The target was a CENP-V/GFA domain-containing protein from Xylariales.

Target sequence: MSVRTASCLCGSIKVEIRGDPFMKNLCHCSSCQKFTGAIFGSLAVYKSEQVTYMESEPSVLKTYIDTTPESGDVLKRSFCGKCGSPVKTQRGSTPENVVLPTGIIDGDKTAFKPQAEFFCRGKTDWVGNIENTKAFDTLPPSYPAV

Starting minibinder: GQHPPPSNSEEHAKMTEEFMEEVEENYLEQARLLAREKIEARRAAEGKTKEAEIQKEVQAVVEKEEKKKARKKRERHRERRALLRQ

Co-folded model of the target and the binder:
């Protein structure tokens, strides 16, 4: 399997990524906007077995428990405690999957073109369209079954 | 580019299904690659490196994963239907 790396801004958190994401998407929901500090989240979804987090010292990785989801599920949003970089999100009901903001992935980002955009009902009006992506008003019906 | 949202519910359902099928195929492909790595490592330690046997074992793991995903999909469908009945 191919290997990629990711890191937070200060380098205190390193990530090893094996293989490819099984889903790539933008998310326009307010929670993704706030967590990433951007007008949308650019996200790559992996099986947790594909991704290994390494900390330069104990307890650098911090986690916020986000109870925003209406389903009653929680989102575990992790970030670097030194520089604040968001480094993963993990849904409590599906710990076998992990979501990475593509901005922390090192190197060329061509491979991370999204396949879909979620929560387009909240998309900022000056953000244009991306070629060959599927737009969803909120989420596809069987999300988050994957 | 990004295609505009379809103008009717039938086209939207087709677009959604195609997207979810693509995601599922990608998921199972990563599951296959991970299973192969683990099985190859274990079999190498045991001196059992026949390609046909490795592929059969990888396929069995992938089929279990596929069944697990199908079960989760049915569970989510039932939960959604229960909510809509309120």
């Amino acid at each position: 399997m191919s290997v990629r790396t990711a890191s937070c801004l200060c380098g205190s958190i390193k990530v090893e990524i094996r293989g490819d994401p099984f889903m790539k998407n933008l998310c326009h929901c307010s929670s993704c906007q706030k967590f990433t500090g951007a007008i949308f989240g650019s996200l790559a979804v992996y099986k947790s077995e594909q991704v290994t987090y390494m900390e330069s010292e104990p307890s650098v990785l911090k986690t916020y428990i986000d109870t925003t989801p209406e389903s009653g599920d929680v989102l575990k949003r992790s970030f670097c405690g030194k520089c604040g970089s968001p480094v993963k999100t993990q849904r409590g009901s599906t710990p076998e999957n992990v979501v990475l903001p593509t901005g922390i992935i090192d190197g060329d980002k061509t491979a991370f073109k999204p396949q879909a955009e979620f929560f387009c009902r909240g998309k900022t009006d000056w953000v244009g369209n991306i070629e060959n992506t599927k737009a969803f008003d909120t989420l596809p019906p069987s999300y988050p079954a994957v | 580019g990004q295609h505009p949202p379809p103008s009717n519910s039938e086209e939207h359902a087709k677009m959604t299904e195609e997207f979810m099928e693509e995601v599922e195929e990608n998921y199972l492909e990563q599951a296959r690659l991970l299973a192969r790595e683990k099985i190859e490592a274990r079999r190498a330690a045991e001196g059992k490196t026949k390609e046909a046997e490795i592929q059969k074992e990888v396929q069995a793991v992938v089929e279990k994963e596929e069944k697990k995903k199908a079960r989760k999909k049915r569970e989510r469908h039932r939960e959604r239907r229960a909510l809509l009945r309120q």

All structures, and all verdicts on whether a change helped binding, came from computation rather than measurement.

The first step, Q2K+A82R, was predicted to be neutral. Gln2, in the binder's N-terminal loop, had only grazed the target's Asn129, and lysine found no lasting partner. Position 82 on helix 2 made no steady contact as either alanine or arginine. The starting design remained the incumbent, the best design so far.

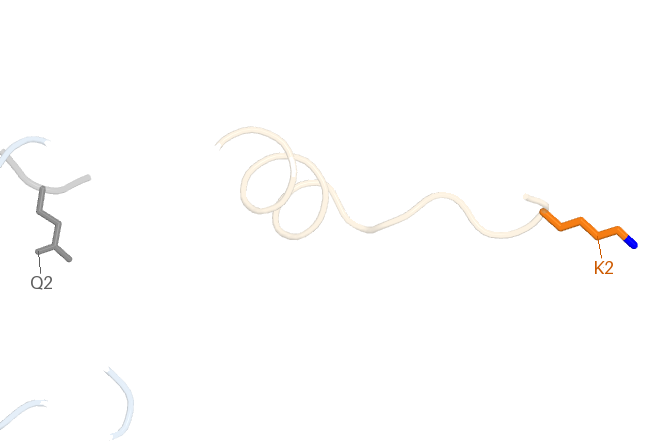
Q2K with the old binder laid onto the new pose, old side chain gray and new one orange; target residues, blue in close-ups, are too distant to be drawn here. Each close-up shows one of several predicted models, with close polar atoms joined by dashes; only those that persist from model to model count as bonds in the text.

E18R+E22V, both on helix 1, gave far lower predicted affinity and was dropped. Binder Glu22 had hydrogen-bonded to the target's Gln115, while Glu18 brushed the target's Lys134. Valine's side chain cannot make that bond, and arginine might repel the lysine, but the variant could not be placed reliably on the target, so both explanations are tentative.

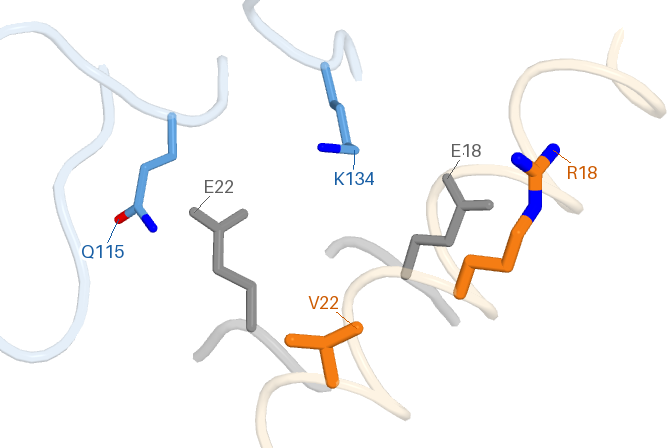
E18R+E22V laid onto the earlier design's pose, with target Gln115 and Lys134.

G1Q+R80M was expected to help and became the incumbent. At the binder's N-terminus, Gln1 just reached the target's Glu131. On helix 2, Arg80 had rested against the target's Pro141, whereas Met80 had no steady partner in this model. Elsewhere, binder Met15 and Glu22 gained packing against target Phe136 and Gln115, respectively, and binder Ala31 lost it against target Lys47. These mixed shifts did not clearly explain the gain.

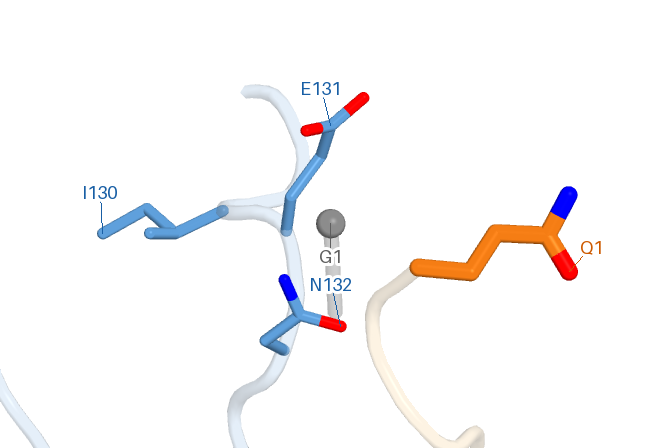
G1Q beside target Ile130, Glu131 and Asn132.

Predicted affinity was lower with Q2T+Q30Y, which was set aside. Gln30 on helix 1 had hydrogen-bonded to the target's Asp20 backbone and to its Gln50. The larger tyrosine instead bonded to target Glu49 and lay against Met1, Lys47 and Gln50, while binder Leu34 lost its packing on the latter two. The ring may have displaced a useful neighbor, a cost that Thr2's closer contact with target Asn129 did not offset.

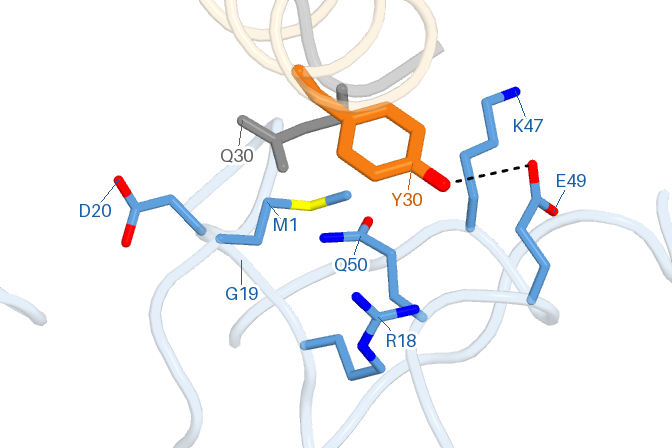
Q30Y among target Met1, Asp20, Lys47, Glu49 and Gln50.

H12N+E37Q, on helix 1, left predicted affinity about the same, and the incumbent stayed. Asn12 gave up the histidine's packing against target Pro141. Gln37 replaced a salt bridge to target Arg18 with glancing contacts to that residue and Met1. Neither lost interaction appeared essential.

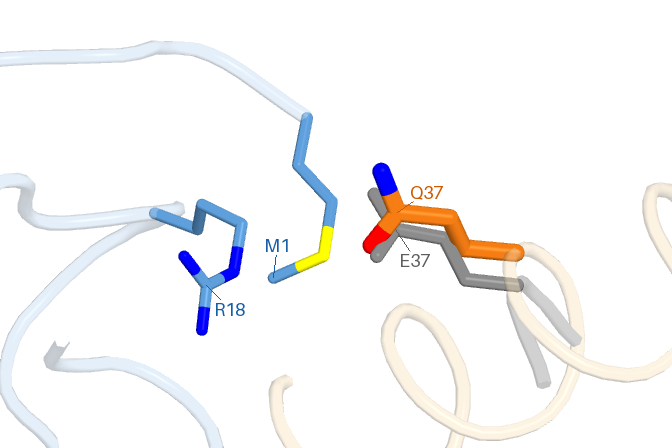
E37Q with target Met1 and Arg18.

P4I+H12F was predicted to be beneficial, and both substitutions were carried forward. In the binder's loop, Pro4 had only skimmed the target's Ala135, but Ile4 settled against Cys120, Ala135, Phe136 and Asp137. Phe12 kept the histidine's contact with target Pro141 and added Phe136. Nearby, binder Gln2 gained a hydrogen bond to target Lys123, and both Gln2 and Met15 gained packing on target Ala135, though binder Thr16 lost touch with target Pro140. Better hydrophobic coverage of this target strand plausibly explained the gain, but the step did not separate the two substitutions.

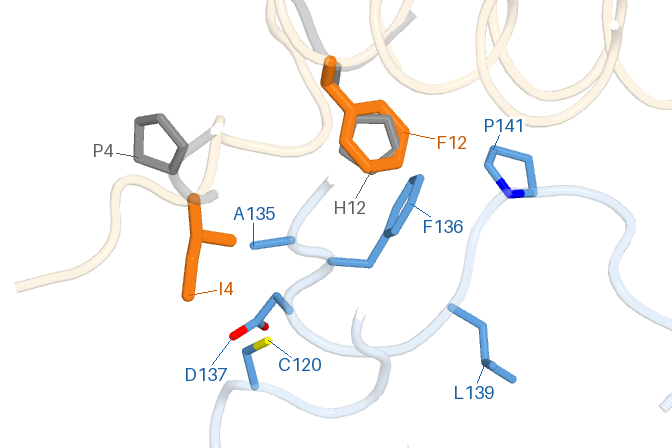
P4I+H12F with target Cys120, Ala135, Phe136, Asp137 and Pro141.

E18D+E79V was expected to make little difference and was not kept. Asp18 stayed at the fringe of target Lys134, as glutamate had. On helix 2, Glu79 had hydrogen-bonded to the backbone and side chain of target Ser142, and valine lost those bonds while still leaning on Pro141. Hydrogen bonds that compete with water often bring little net benefit, which may have applied here.

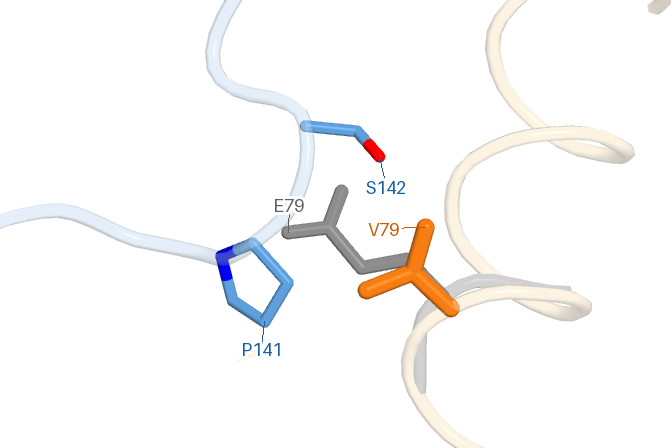
E79V next to target Pro141 and Ser142.

A31G+E37Q was predicted to be strongly deleterious, so the incumbent stood. Ala31 on helix 1 lay against target Lys47 in the incumbent's model, and glycine hardly reached it. Gln37 reduced the salt bridge with target Arg18 to a hydrogen bond. Farther away, binder Ile4 lost contact with target Cys120, as did binder Met15 with target Ala135. Because E37Q had been tolerated in an earlier pair, A31G was the likelier cause: glycine both removes a packing methyl group and tends to destabilize a helix.

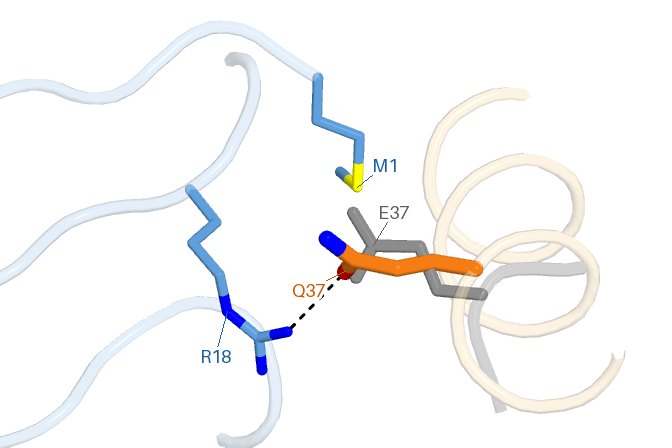
The E37Q substitution of A31G+E37Q, with target Met1 and Arg18.

With F12V+V23Y, predicted affinity was much lower, and neither substitution was retained. Val12 still met target Pro141 but no longer Phe136. In the middle of helix 1, Tyr23 kept valine's contacts with target Phe22 and Met23 and extended to Tyr143 and Pro144. The binder's loop also shifted: His3 and Pro5 gained contacts, while Gln2 lost its hydrogen bonds to target Glu117 and Lys123 and its packing on Asn129. Tyrosine may have been too bulky for a site that suited valine, although the smaller residue at position 12 could have contributed.

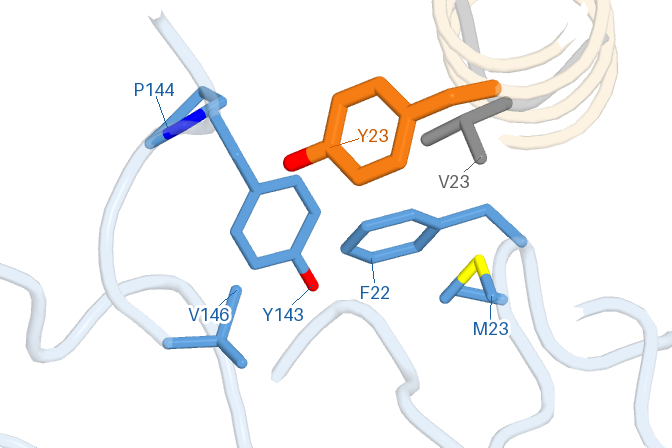
V23Y among target Phe22, Met23, Tyr143, Pro144 and Val146.

Q1G+K69V had higher predicted affinity and took over as the incumbent. Position 1 returned to glycine, which grazed target Asn129 just as glutamine had. On helix 2, Lys69 had lacked a steady partner, and valine came lightly against the target's Val146. A nonpolar side chain may have suited that neighbor better, but so faint a contact explained little.

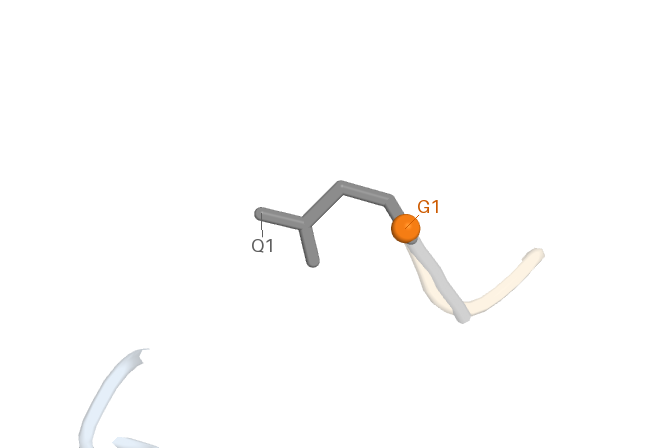
Q1G, with no target residue near enough to be drawn.

Y27S+E37T was expected to hurt and was discarded. Tyr27 on helix 1 had spread across target Phe22, Lys47 and Val146. Serine preserved the Phe22 contact and a hydrogen bond to Lys47, but lost the other packing. Thr37 gave up the salt bridge to target Arg18, and binder Glu22 lost packing against target Gln115. Since that bridge had seemed dispensable before, the missing aromatic ring was the more probable cause.

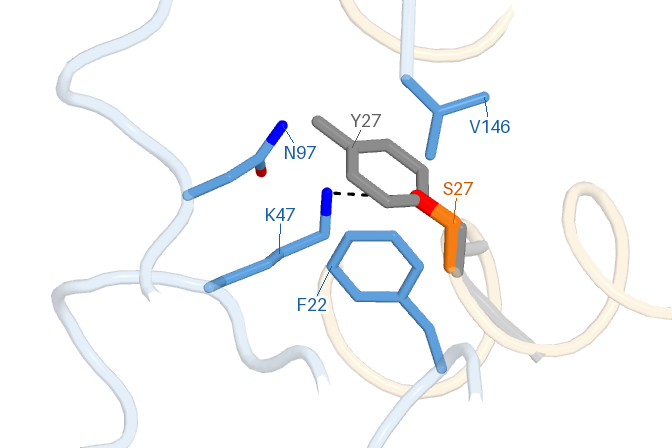
Y27S with target Phe22, Lys47, Asn97 and Val146.

The prediction for F12H+K72N was neutral, leaving the incumbent in place. His12 touched target Pro141 but not Phe136, and binder Met20 lost contact with target Pro140. On helix 2, Asn72 still lay against target Ala145 and bonded to its backbone, where lysine had bonded to that of Pro144. Tolerance of histidine at position 12 suggested that Ile4 mattered more in the earlier P4I+H12F gain, though the accompanying substitution left this uncertain.

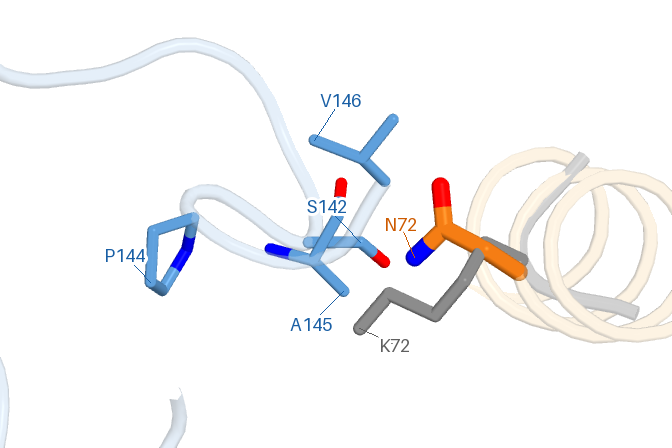
K72N beside target Ser142, Pro144, Ala145 and Val146.

E37H+K38R brought no clear change in predicted affinity and was not adopted. His37 had no lasting target contact, so the bridge to Arg18 was gone again. Its neighbor on helix 1, Arg38, maintained the salt bridge that lysine had made with target Glu49, as might be expected of another long, positive side chain.

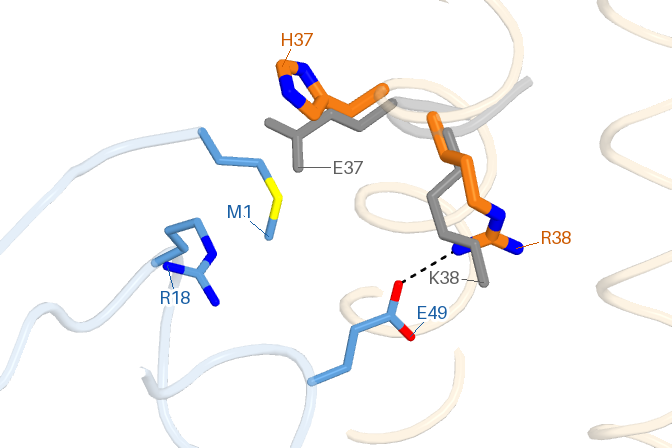
E37H+K38R with target Met1, Arg18 and Glu49.

E37R+E65Q was also predicted to be neutral, and the incumbent held. Arg37 put a positive charge near the target's Arg18, turning an attraction into a potential repulsion. On helix 2, position 65 only brushed target Lys47 before and after. That even a charge reversal was tolerated suggested that position 37 lay at a forgiving, water-exposed edge.

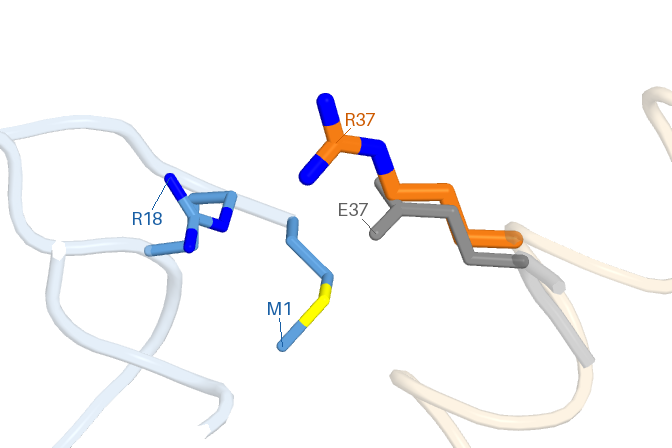
E37R near target Met1 and Arg18.

F19Y+E75T was predicted to be deleterious and was left behind. Phe19 on helix 1 had nestled among target Met23, Gln115, Ala116, Phe118, Lys134, Phe136 and Pro140. Tyrosine kept most of this packing but lost Met23. Position 75 on helix 2 remained in marginal contact with target Ser142, so the likelier problem was the added hydroxyl, which is costly to bury in a snug, largely nonpolar pocket.

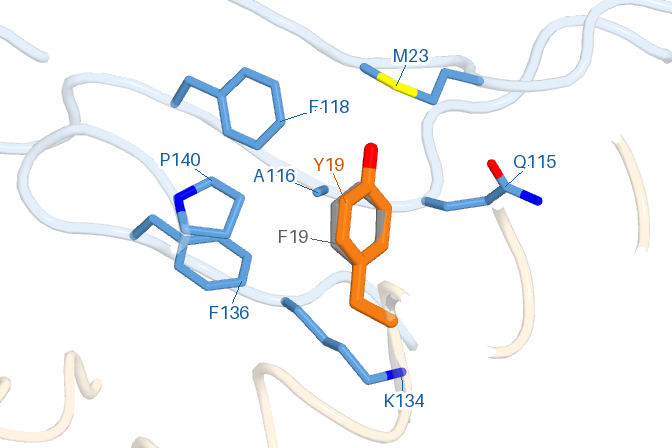
F19Y surrounded by target Met23, Gln115, Ala116, Phe118, Lys134, Phe136 and Pro140.

L34E+L83H lowered predicted affinity and was not kept. Leu34 on helix 1 had fitted against target Met1, Lys47, Glu49 and Gln50. Glutamate gained a salt bridge to target Arg18, but lost the Lys47 and Gln50 contacts and sat near the negative Glu49. Leucine probably suited this polar-looking patch because it covered the carbon-rich stems of those side chains. On helix 2, His83 lost only a faint contact with target Pro141.

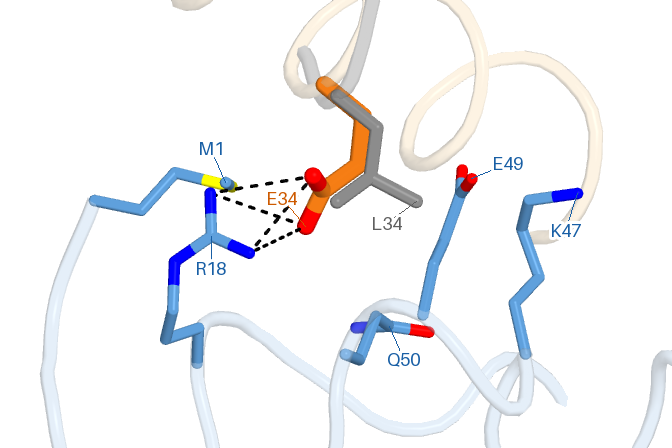
L34E among target Met1, Arg18, Lys47, Glu49 and Gln50.

E18L+E79R was expected neither to help nor to hurt, so the incumbent remained. Leu18 made fuller contact with target Lys134, and binder Leu83 gained packing on target Pro141. Arg79 lost the hydrogen bonds to target Ser142 and only skimmed that residue and Pro141. The gains and losses may have canceled, or each may have been small.

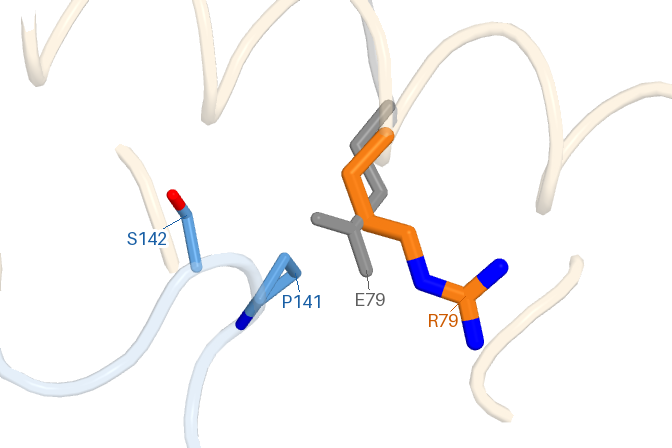
E79R beside target Pro141 and Ser142.

For E18D+E79I, predicted affinity was essentially unchanged, and the pair was not carried forward. Asp18 again grazed target Lys134. Ile79 rested on target Pro141 and Ser142 without glutamate's hydrogen bonds, and binder Ile4 lost contact with target Phe136. Together with the valine and arginine variants, this suggested that position 79 needed no particular chemistry.

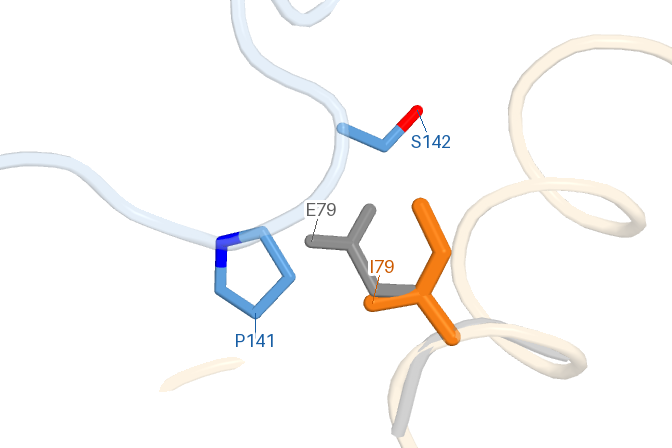
E79I with target Pro141 and Ser142.

The best design overall was therefore the incumbent established by Q1G+K69V. It differed from the start by P4I+H12F+K69V+R80M, with far higher predicted affinity and a confidently modeled interface.

Final sequence: GQHIPPSNSEEFAKMTEEFMEEVEENYLEQARLLAREKIEARRAAEGKTKEAEIQKEVQAVVEKEEKKVARKKRERHREMRALLRQ

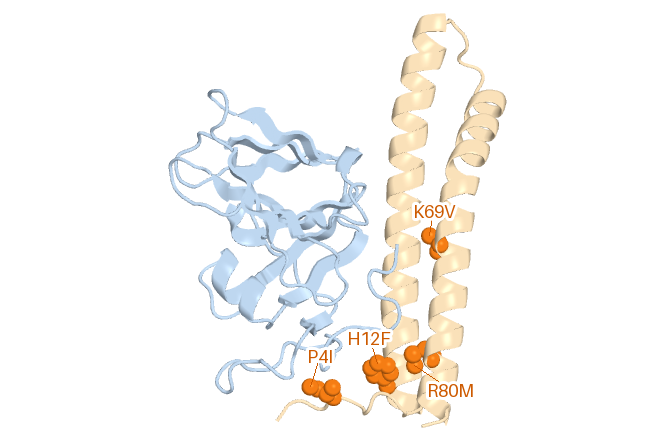
The whole final complex, with the target pale blue, the binder pale orange and side chains that differ from the start as orange spheres.

Against this target, the predictions favored a closely fitted helix 1. They preferred phenylalanine at binder position 19, in the pocket lined by target Met23, Phe118 and Phe136, and compact valine at 23 against target Phe22 and Met23. Around target Lys47, they favored the binder's aromatic Tyr27, small, helix-friendly Ala31 and hydrophobic Leu34. Hydrogen bonding appeared useful from binder Gln30 to target Asp20 and Gln50 and, less certainly, from binder Glu22 to target Gln115. The better designs also placed hydrophobic Ile4 against the target strand around Ala135 and carried Phe12, Val69 and Met80, whose contributions were less clear. Because substitutions came in pairs, all these individual preferences remain inferences.

Binder positions 37 and 79 accepted varied side chains despite their salt bridge and hydrogen bonds. What the predictions argued against was extra bulk at 23 or 30, a hydroxyl on the ring at 19, a small residue at 27, glycine at 31, a negative charge at 34, and replacing the glutamates at 18 and 22 together with arginine and valine.